Researcher: The target is a bacterial DUF3168 domain-containing protein, and the site is mostly a surface of strands and their neighbouring loops. The binder is a nanobody.

Target sequence: MLNELRDSITSDLTTAGIKALGYIGEVITPPCALVVPSEPYLKRPDATERIPFRKVKANVDVLLLVPREGGEKAAAALIDDLIEDAYRALNQNHDIKAASRPGVVTVSGSKYVGSVLSIEALAEEP

Starting nanobody: QVQLVESGGGLVQAEGSLRLSCLVSGDSFGIANLGWYRQAPGKQREFVARINPLGSTDYADSVRGRFTISKDNSKKTLYLQMGSLQPEDTAVYYCRLLLWSSYWGQGTQVTVSS

Predicted complex (target, then binder):
Amino acid sequence: MLNELRDSITSDLTTAGIKALGYIGEVITPPCALVVPSEPYLKRPDATERIPFRKVKANVDVLLLVPREGGEKAAAALIDDLIEDAYRALNQNHDIKAASRPGVVTVSGSKYVGSVLSIEALAEEP
Amino acid sequence: QVQLVESGGGLVQAEGSLRLSCLVSGDSFGIANLGWYRQAPGKQREFVARINPLGSTDYADSVRGRFTISKDNSKKTLYLQMGSLQPEDTAVYYCRLLLWSSYWGQGTQVTVSS
């Protein structure tokens, strides 16, 4: 169930031409998307929410990364484009709750520009 | 291989302060969700605070305004600054790294006396 959710997100990104990693690979090479569990990974709906009986909320983060080469303006354009492309790729099948402000992310001592798309899905209660 | 080592726990008086540190080995520090959890005797482990790769933070309601999570990427160290400590904050505190898998430290004891 949760693996299938992450695999579905990864597949939609890949189909849109976005390099996506759902599990740890050898090398993280931006531009790319990392599809990882969020916190909380599973959550019971609030008492005020109208959610079908025996459903829970699953939360997945998509960490988008782009290179900083070419300067600050170029990196800002790259991350904006990647956010829009990922949003379009995911919005048809998934509930995108938010995209974070872009910022610096350090990977193995190198600095990149990143943003997090927050995805929420309904899942069967385990 | 990821290893997490907590330090900074101890005995402190109510209304006191304490700072926890968690040293993280490996290359995942900068891209992982990082957090602090705690477990009091006879209770389930509970969420305290988290910080994501972009520096966005979130806190349990019981500690919001009193605790501050932060990190130093160059030192691969996660911090929890705990202020206005109360006896109910007594617990073993664990740091966590969440990426594709969850990694936990061994825990550090915090005891708040009245």
């Amino acid at each position: 169930m949760l693996n299938e959710l992450r695999d579905s997100i990864t597949s939609d990104l890949t189909t849109a031409g976005i390099k996506a990693l759902g599990y740890i690979g050898e090398v993280i090479t931006p531009p790319c998307a990392l599809v990882v569990p969020s916190e909380p990974y599973l959550k019971r709906p609030d008492a005020t929410e109208r959610i079908p009986f025996r459903k829970v909320k699953a939360n997945v983060d998509v960490l988008l990364l782009v290179p900083r080469e070419g300067g600050e303006k170029a990196a800002a354009a790259l991350i904006d484009d990647l956010i829009e492309d990922a949003y379009r790729a995911l919005n048809q099948n998934h509930d995108i709750k938010a995209a974070s402000r872009p910022g610096v992310v350090t990977v193995s001592g190198s600095k990149y520009v990143g943003s997090v798309l927050s995805i929420e899905a309904l899942a069967e209660e385990p | 291989q990821v290893q997490l080592v907590e330090s900074g726990g101890g005995l402190v008086q109510a209304e006191g302060s304490l700072r926890l540190s968690c040293l993280v080995s490996g290359d995942s520090f900068g891209i992982a969700n990082l957090g602090w959890y705690r477990q009091a005797p006879g209770k389930q482990r509970e969420f305290v605070a988290r910080i994501n790769p972009l520096g966005s933070t979130d806190y349990a309601d019981s500690v919001r305004g009193r605790f501050t999570i932060s990190k130093d990427n160059s030192k691969k160290t996660l911090y929890l600054q705990m202020g206005s400590l109360q006896p109910e904050d007594t617990a073993v505190y664990y740091c966590r790294l969440l990426l594709w898998s969850s990694y936990w430290g061994q825990g550090t004891q915090v005891t708040v006396s009245s």

How do they meet?

Modeller: Every structure, and every gain, loss or lack of change I describe, is a computational estimate rather than a measurement. The binder's Ile31, Leu54 and Trp100 rest on largely hydrophobic patches. Its Asn33 hydrogen-bonds to target Asp61, while its Tyr37 and Arg96 engage target Glu39.

Researcher: The first design combines S28W, R50L and L99Y. Binder Ser28 has no stable contact, Arg50 lies against target Glu39, and binder Leu99 touches target Val36. Is complex formation favoured or disfavoured?

Modeller: Favoured, in the prediction, so this becomes the working design. Trp28 in CDR1 and Tyr99 in CDR3 both meet target Tyr23 and Ile24, and the tyrosine hydrogen-bonds to the backbone of target Gly22, Tyr23 and Ile24. Binder Trp100 gives up its packing there, while Leu50 stays against target Glu39. Covering that loop with aromatic rings may help, but no substitution can be credited alone.

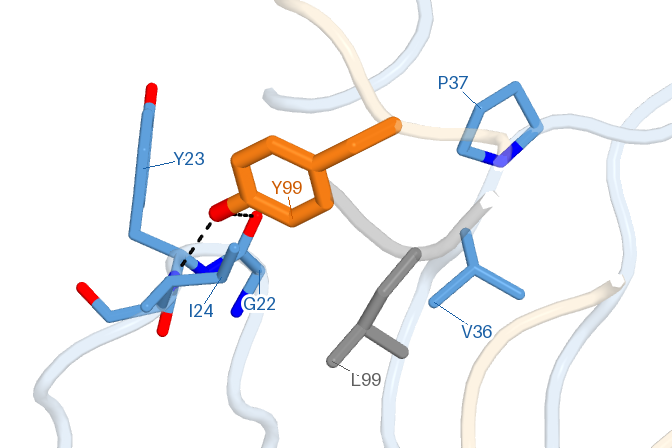
L99Y near target Gly22, Tyr23 and Ile24, with the old side chain gray, the new one orange and target residues blue. Each close-up shows one of several predicted models, with close polar atoms joined by dashes; the text follows the consensus of the predictions, so the two can differ.

Researcher: Would Y99R, replacing that tyrosine on the target loop, leave the nanobody binding any differently?

Modeller: Yes, more weakly, as modelled. Arg99 touches target Ile24, but retains backbone hydrogen bonding only to Gly22 and loses Tyr23. A flexible, charged chain probably covers this patch less well than a ring.

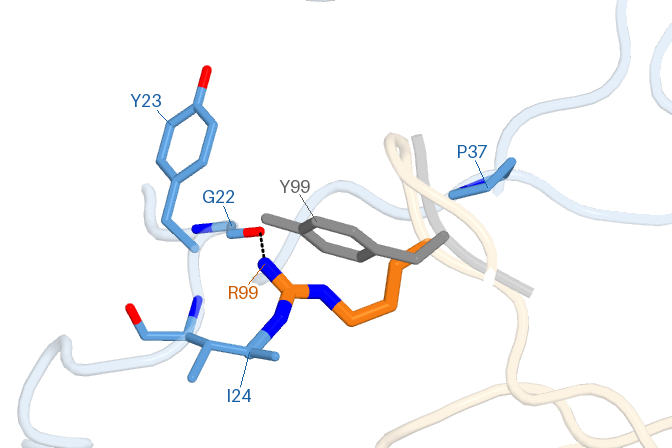
Y99R beside target Gly22, Tyr23, Ile24 and Pro37.

Researcher: Binder Trp28 rests on target Tyr23 and Ile24. Where does W28N belong: stronger binder, weaker binder or no change?

Modeller: Weaker binder, by prediction. Asn28 reaches target Ile24 but not Tyr23, suggesting that a small polar group buries too little of the loop.

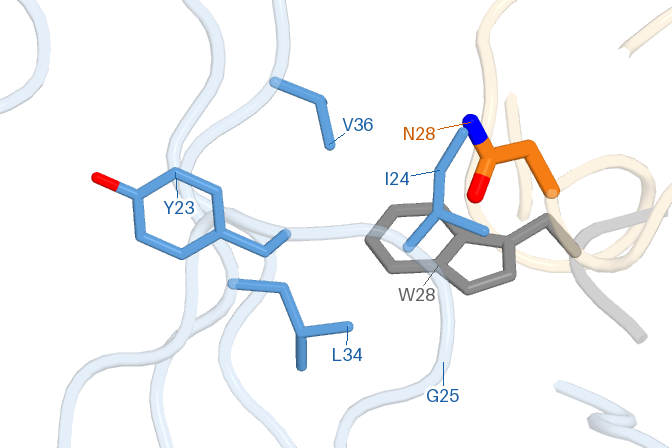
W28N with target Tyr23, Ile24 and Leu34.

Researcher: Leu54 in CDR2 nestles against target Gly103, Val105, Gly114, Ser115 and Val116. Which way does affinity move with L54F?

Modeller: Predicted affinity moves sharply downward. The binder cannot be placed reliably, so its new contacts are unknown. The rigid ring may be too large for a spot that accommodates leucine.

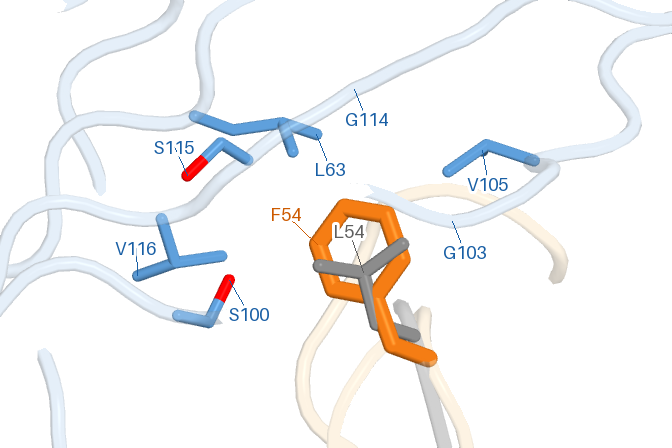
L54F among target Gly103, Val105, Gly114, Ser115 and Val116.

Researcher: Asn33 in CDR1 hydrogen-bonds to target Asp61 and the backbone of target Pro37. Any binding penalty from N33I?

Modeller: Yes, a predicted penalty, with no dependable binding arrangement. Isoleucine's side chain cannot form hydrogen bonds, which plausibly leaves those polar partners unsatisfied.

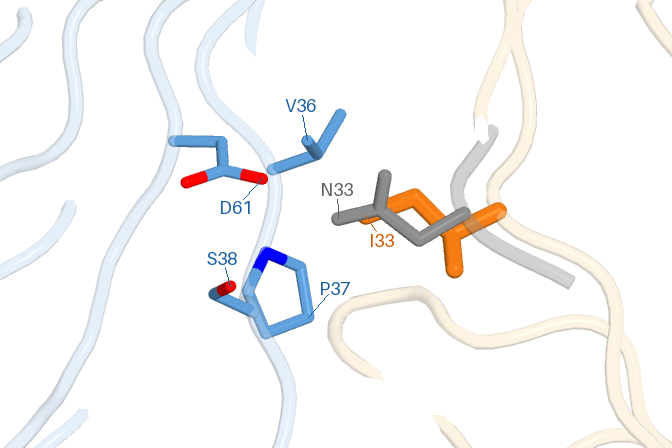
N33I near target Pro37, Ser38 and Asp61.

Researcher: Binder Pro53 touches target Leu63 and Val105. If I introduce P53Y together with W28M and N33Y, also replacing the loop-covering tryptophan and the hydrogen-bonding asparagine, does binding go down?

Modeller: Yes, it is expected to drop steeply, and no trustworthy complex emerges. The tyrosines might crowd the strands, or losing proline might loosen CDR2, but the three effects cannot be separated.

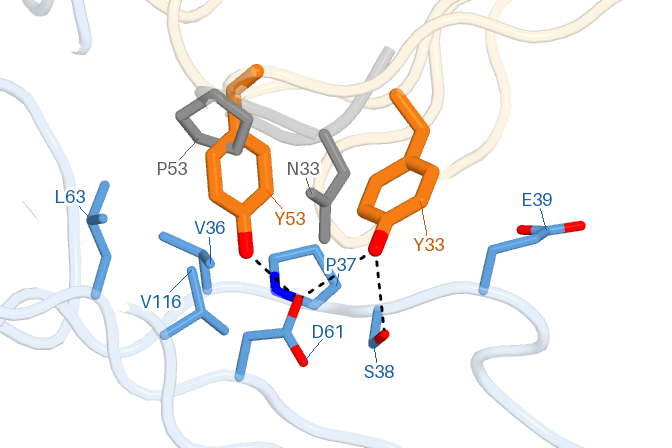
P53Y and N33Y with target Pro37, Asp61 and Leu63.

Researcher: Leu98 in CDR3 lies against target Ser38 and Glu39. Does L98F favour or disfavour the complex?

Modeller: The prediction disfavours it. Phe98 keeps target Glu39 but loses Ser38, and binder Tyr37 no longer packs against that glutamate. New contacts from binder Val2 to target Ile24 and binder Ile31 to target Ile28 apparently don't compensate. The ring may disturb the local fit.

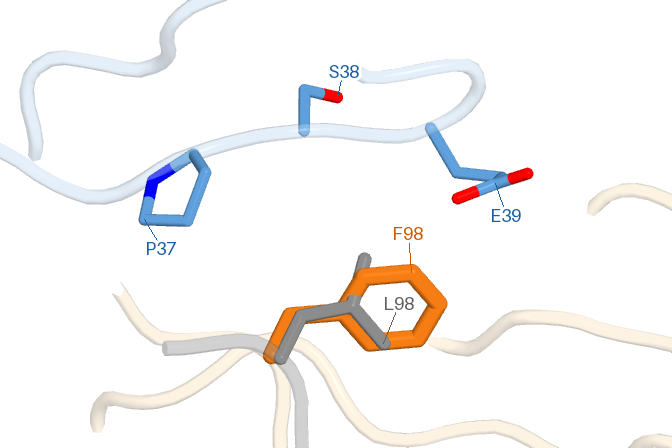
L98F beside target Pro37, Ser38 and Glu39.

Researcher: Asn52 in CDR2 only grazes target Val116. Would N52D make the nanobody bind any differently?

Modeller: Yes, far more weakly by prediction, with its placement left uncertain. Aspartate is nearly the same size, so charge is the likely cause: the target already presents acidic Asp61 and Glu39 in this region.

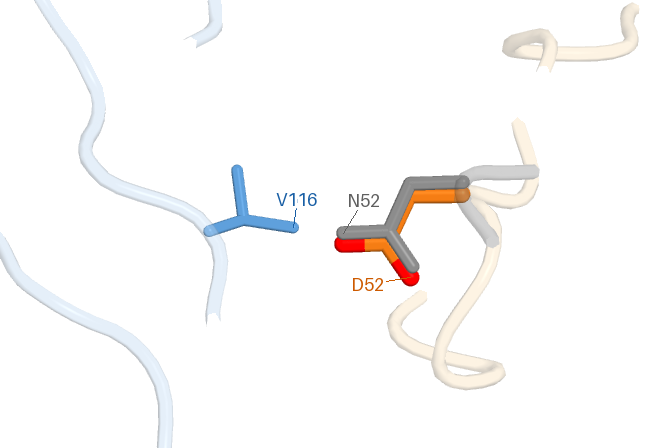
N52D next to target Val116.

Researcher: Take N33V, L54N and Y103I together. Binder Asn33 bonds to target Pro37 and Asp61, binder Leu54 occupies the patch around target Val105, and binder Tyr103 touches target Ile24. Stronger, weaker or unchanged?

Modeller: Much weaker, as computed, and the geometry is too uncertain to give contacts. Removing hydrogen bonds at one position and hydrophobic surface at another could both hurt, though neither is isolated. The first design remains the working design.

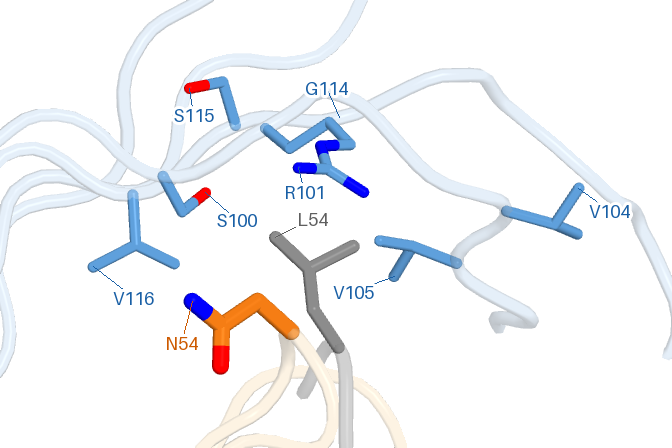
L54N, laid onto the earlier design's pose, with target Val105, Gly114, Ser115 and Val116.

Researcher: Back to binder Asn52 and its glancing contact with target Val116. Where does affinity go with N52R?

Modeller: Upward, in the prediction, making this the working design. Arg52 forms a salt bridge with target Asp61 and hydrogen-bonds to target Ser38. Binder Trp28 gains target Gly25, while binder Leu50, Pro53 and Leu54 shed some packing. A long, positive side chain seems to suit this acidic area, consistent with aspartate's poor showing.

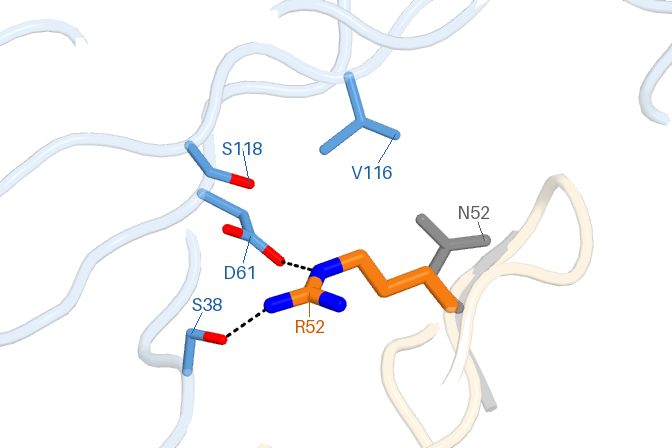
N52R with target Ser38, Asp61, Val116 and Ser118.

Researcher: Arg96 in CDR3 forms a salt bridge with target Glu39. Is there a penalty for R96G?

Modeller: Yes, the model predicts one. Gly96 makes no lasting contact, and binder Leu98 loses target Ser38. The cost could come from the missing charge pair, a more flexible CDR3, or both.

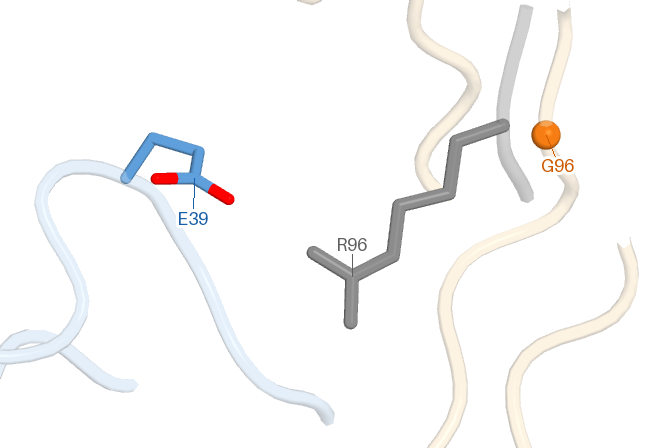
R96G opposite target Glu39.

Researcher: Binder Leu54 now touches target Gly103, Val105 and Ser115. If I introduce L54D, does binding fall?

Modeller: Yes, predicted binding falls a long way, leaving no reliable pose. Burying a carboxylate against valine and glycine would probably cost its hydration without supplying a countercharge.

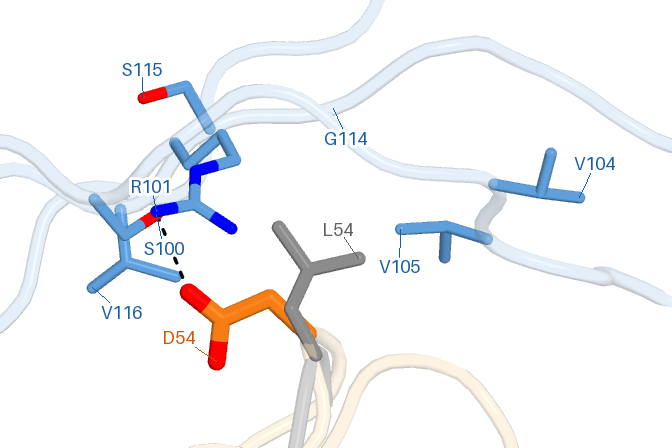
L54D near target Val105, Gly114, Ser115 and Val116.

Researcher: Binder Tyr99 hydrogen-bonds to the target backbone from Gly22 to Ile24 and rests against target Tyr23, Ile24 and Val36. Is complex formation favoured or disfavoured by Y99F?

Modeller: Favoured, as computed, and this becomes the working design. Phe99 keeps target Ile24 and Val36 without the hydrogen bonds. Binder Trp100 regains target Gly22 and Tyr23, and binder Val2 meets target Ile24, although binder Arg96 loses its salt bridge. The ring seems to matter more than the hydroxyl, whose removal may let the neighbouring tryptophan settle against the loop.

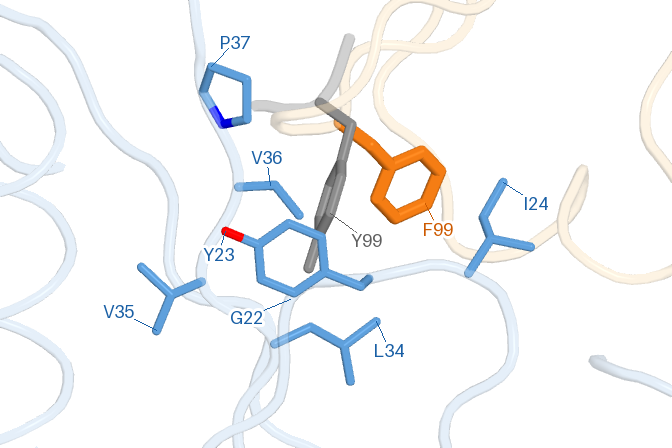
Y99F among target Gly22, Tyr23, Ile24 and Val36.

Researcher: Leu97 in CDR3 just brushes target Ile24. Would binding be any different with L97F?

Modeller: Yes, it is predicted to be far weaker. Phe97 finds no steady partner, binder Tyr37 and Phe47 lose their packing against target Glu39, and binder Arg52 loses its hydrogen bond to target Ser38. Binder Leu50 does regain the glutamate. The extra bulk may distort CDR3 and shift how the nanobody sits.

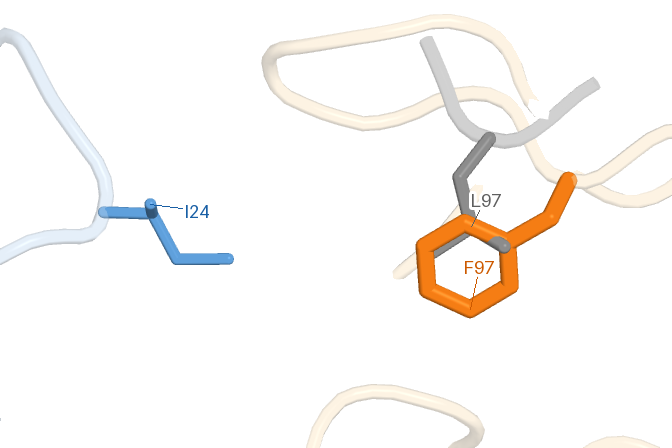
L97F near target Ile24.

Researcher: The binder's own Leu34, in CDR1, has no persistent target contact. Does L34M count as stronger, weaker or no change?

Modeller: Essentially no predicted change, so the working design keeps leucine. Met34 also stays off the target, and a similarly sized hydrophobic side chain is presumably tolerated.

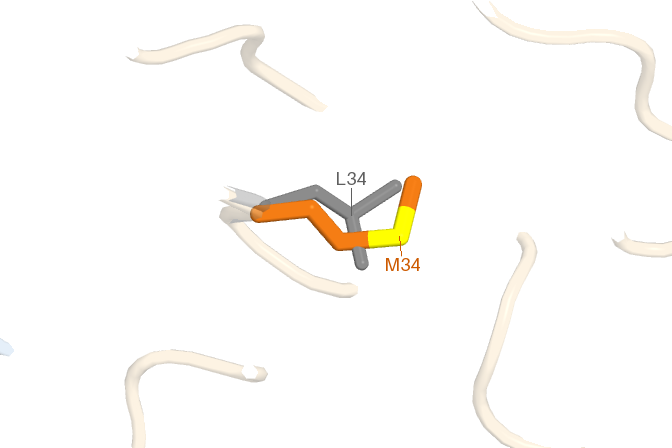
L34M in the binder, with no target residue close enough to draw.

Researcher: Binder Asn33 still bonds to target Asp61 and the Pro37 backbone. In which direction does N33H move affinity?

Modeller: Steeply downward, by prediction. His33 hydrogen-bonds to target Asp61 and touches Val36, but the backbone bond disappears, and binder Leu98 loses target Pro37. Extra packing by binder Trp28, Ile31 and Pro53 doesn't make up for it. Taken with isoleucine's result, this suggests that both asparagine's compact shape and its hydrogen bonding matter.

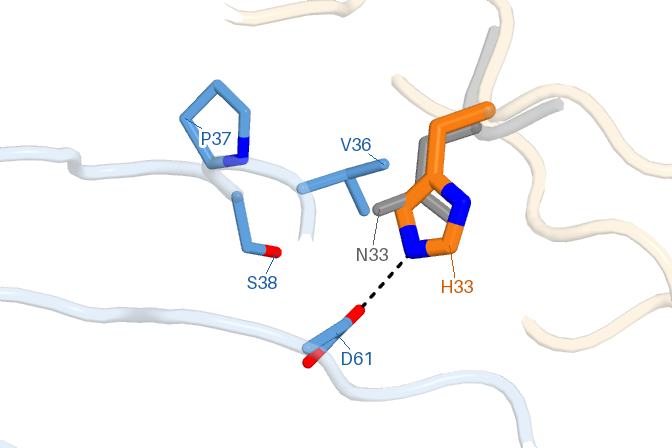
N33H beside target Val36, Pro37, Ser38 and Asp61.

Researcher: Binder Phe99 sits on target Ile24 and Val36. Does F99L carry a binding penalty?

Modeller: It does, as modelled. Leu99 keeps target Ile24 but loses Val36, though binder Trp28, Ile31 and Pro53 gain contacts. An aromatic ring probably spans this patch better than leucine or arginine.

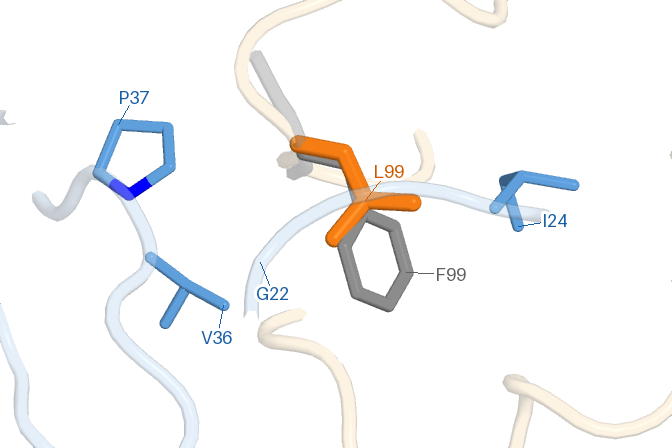
F99L with target Gly22, Ile24, Val36 and Pro37.

Researcher: Ala32 in CDR1 makes no regular contact with the target. If I introduce A32S, does binding go down?

Modeller: No, predicted binding goes up, and the substitution joins the working design. Ser32 makes no regular contact either. Binder Trp28 gains target Leu34 and binder Pro53 gains target Leu63, while binder Trp100 loses target Tyr41. An effect on CDR1's shape is possible, but the contacts don't establish a cause.

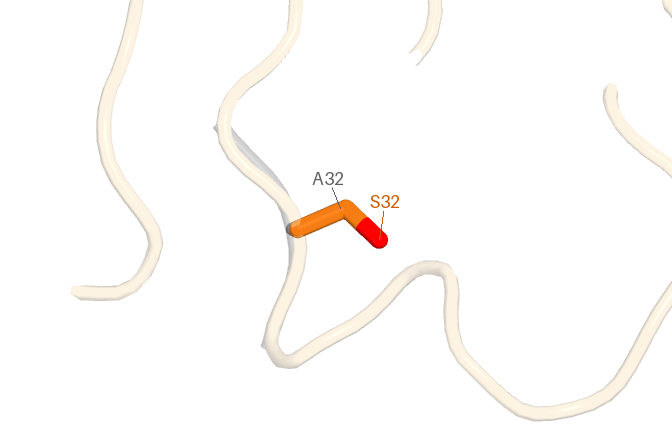
A32S in the binder, with no target residue near enough to show.

Researcher: Which design is best overall?

Modeller: That last one, which is predicted to bind far better than the starting nanobody. It carries S28W, A32S, R50L, N52R and L99F.

Final sequence: QVQLVESGGGLVQAEGSLRLSCLVSGDWFGISNLGWYRQAPGKQREFVALIRPLGSTDYADSVRGRFTISKDNSKKTLYLQMGSLQPEDTAVYYCRLLFWSSYWGQGTQVTVSS

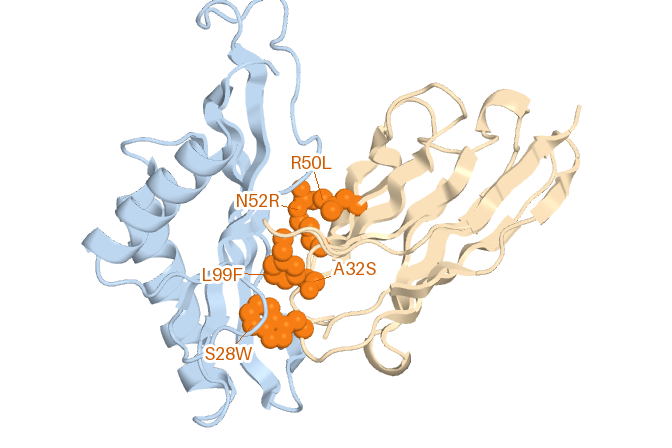
The final complex, with the target pale blue, the binder pale orange and side chains that differ from the start as orange spheres.

Researcher: What does this target want from a binder?

Modeller: The predictions favour aromatic cover over target Tyr23, Ile24, Leu34 and Val36, supplied by binder Trp28 and Phe99. Binder Trp100 and Ile31 extend that packing, though neither is varied here.

Around target Asp61 they favour well-fitted polar groups: binder Arg52 for a salt bridge, and binder Asn33 to link that acid with the target's Pro37 backbone. They prefer leucine at binder position 54, against target Val105, and at position 98, against target Pro37 and Ser38. In supporting roles, the binder does better with serine than alanine at 32, and with arginine than glycine at 96, although that arginine's salt bridge does not persist.

On the binder, the predictions argue against aspartate at 52 or 54, phenylalanine at 54, 97 or 98, replacing Asn33, and giving up the rings at 28 and 99.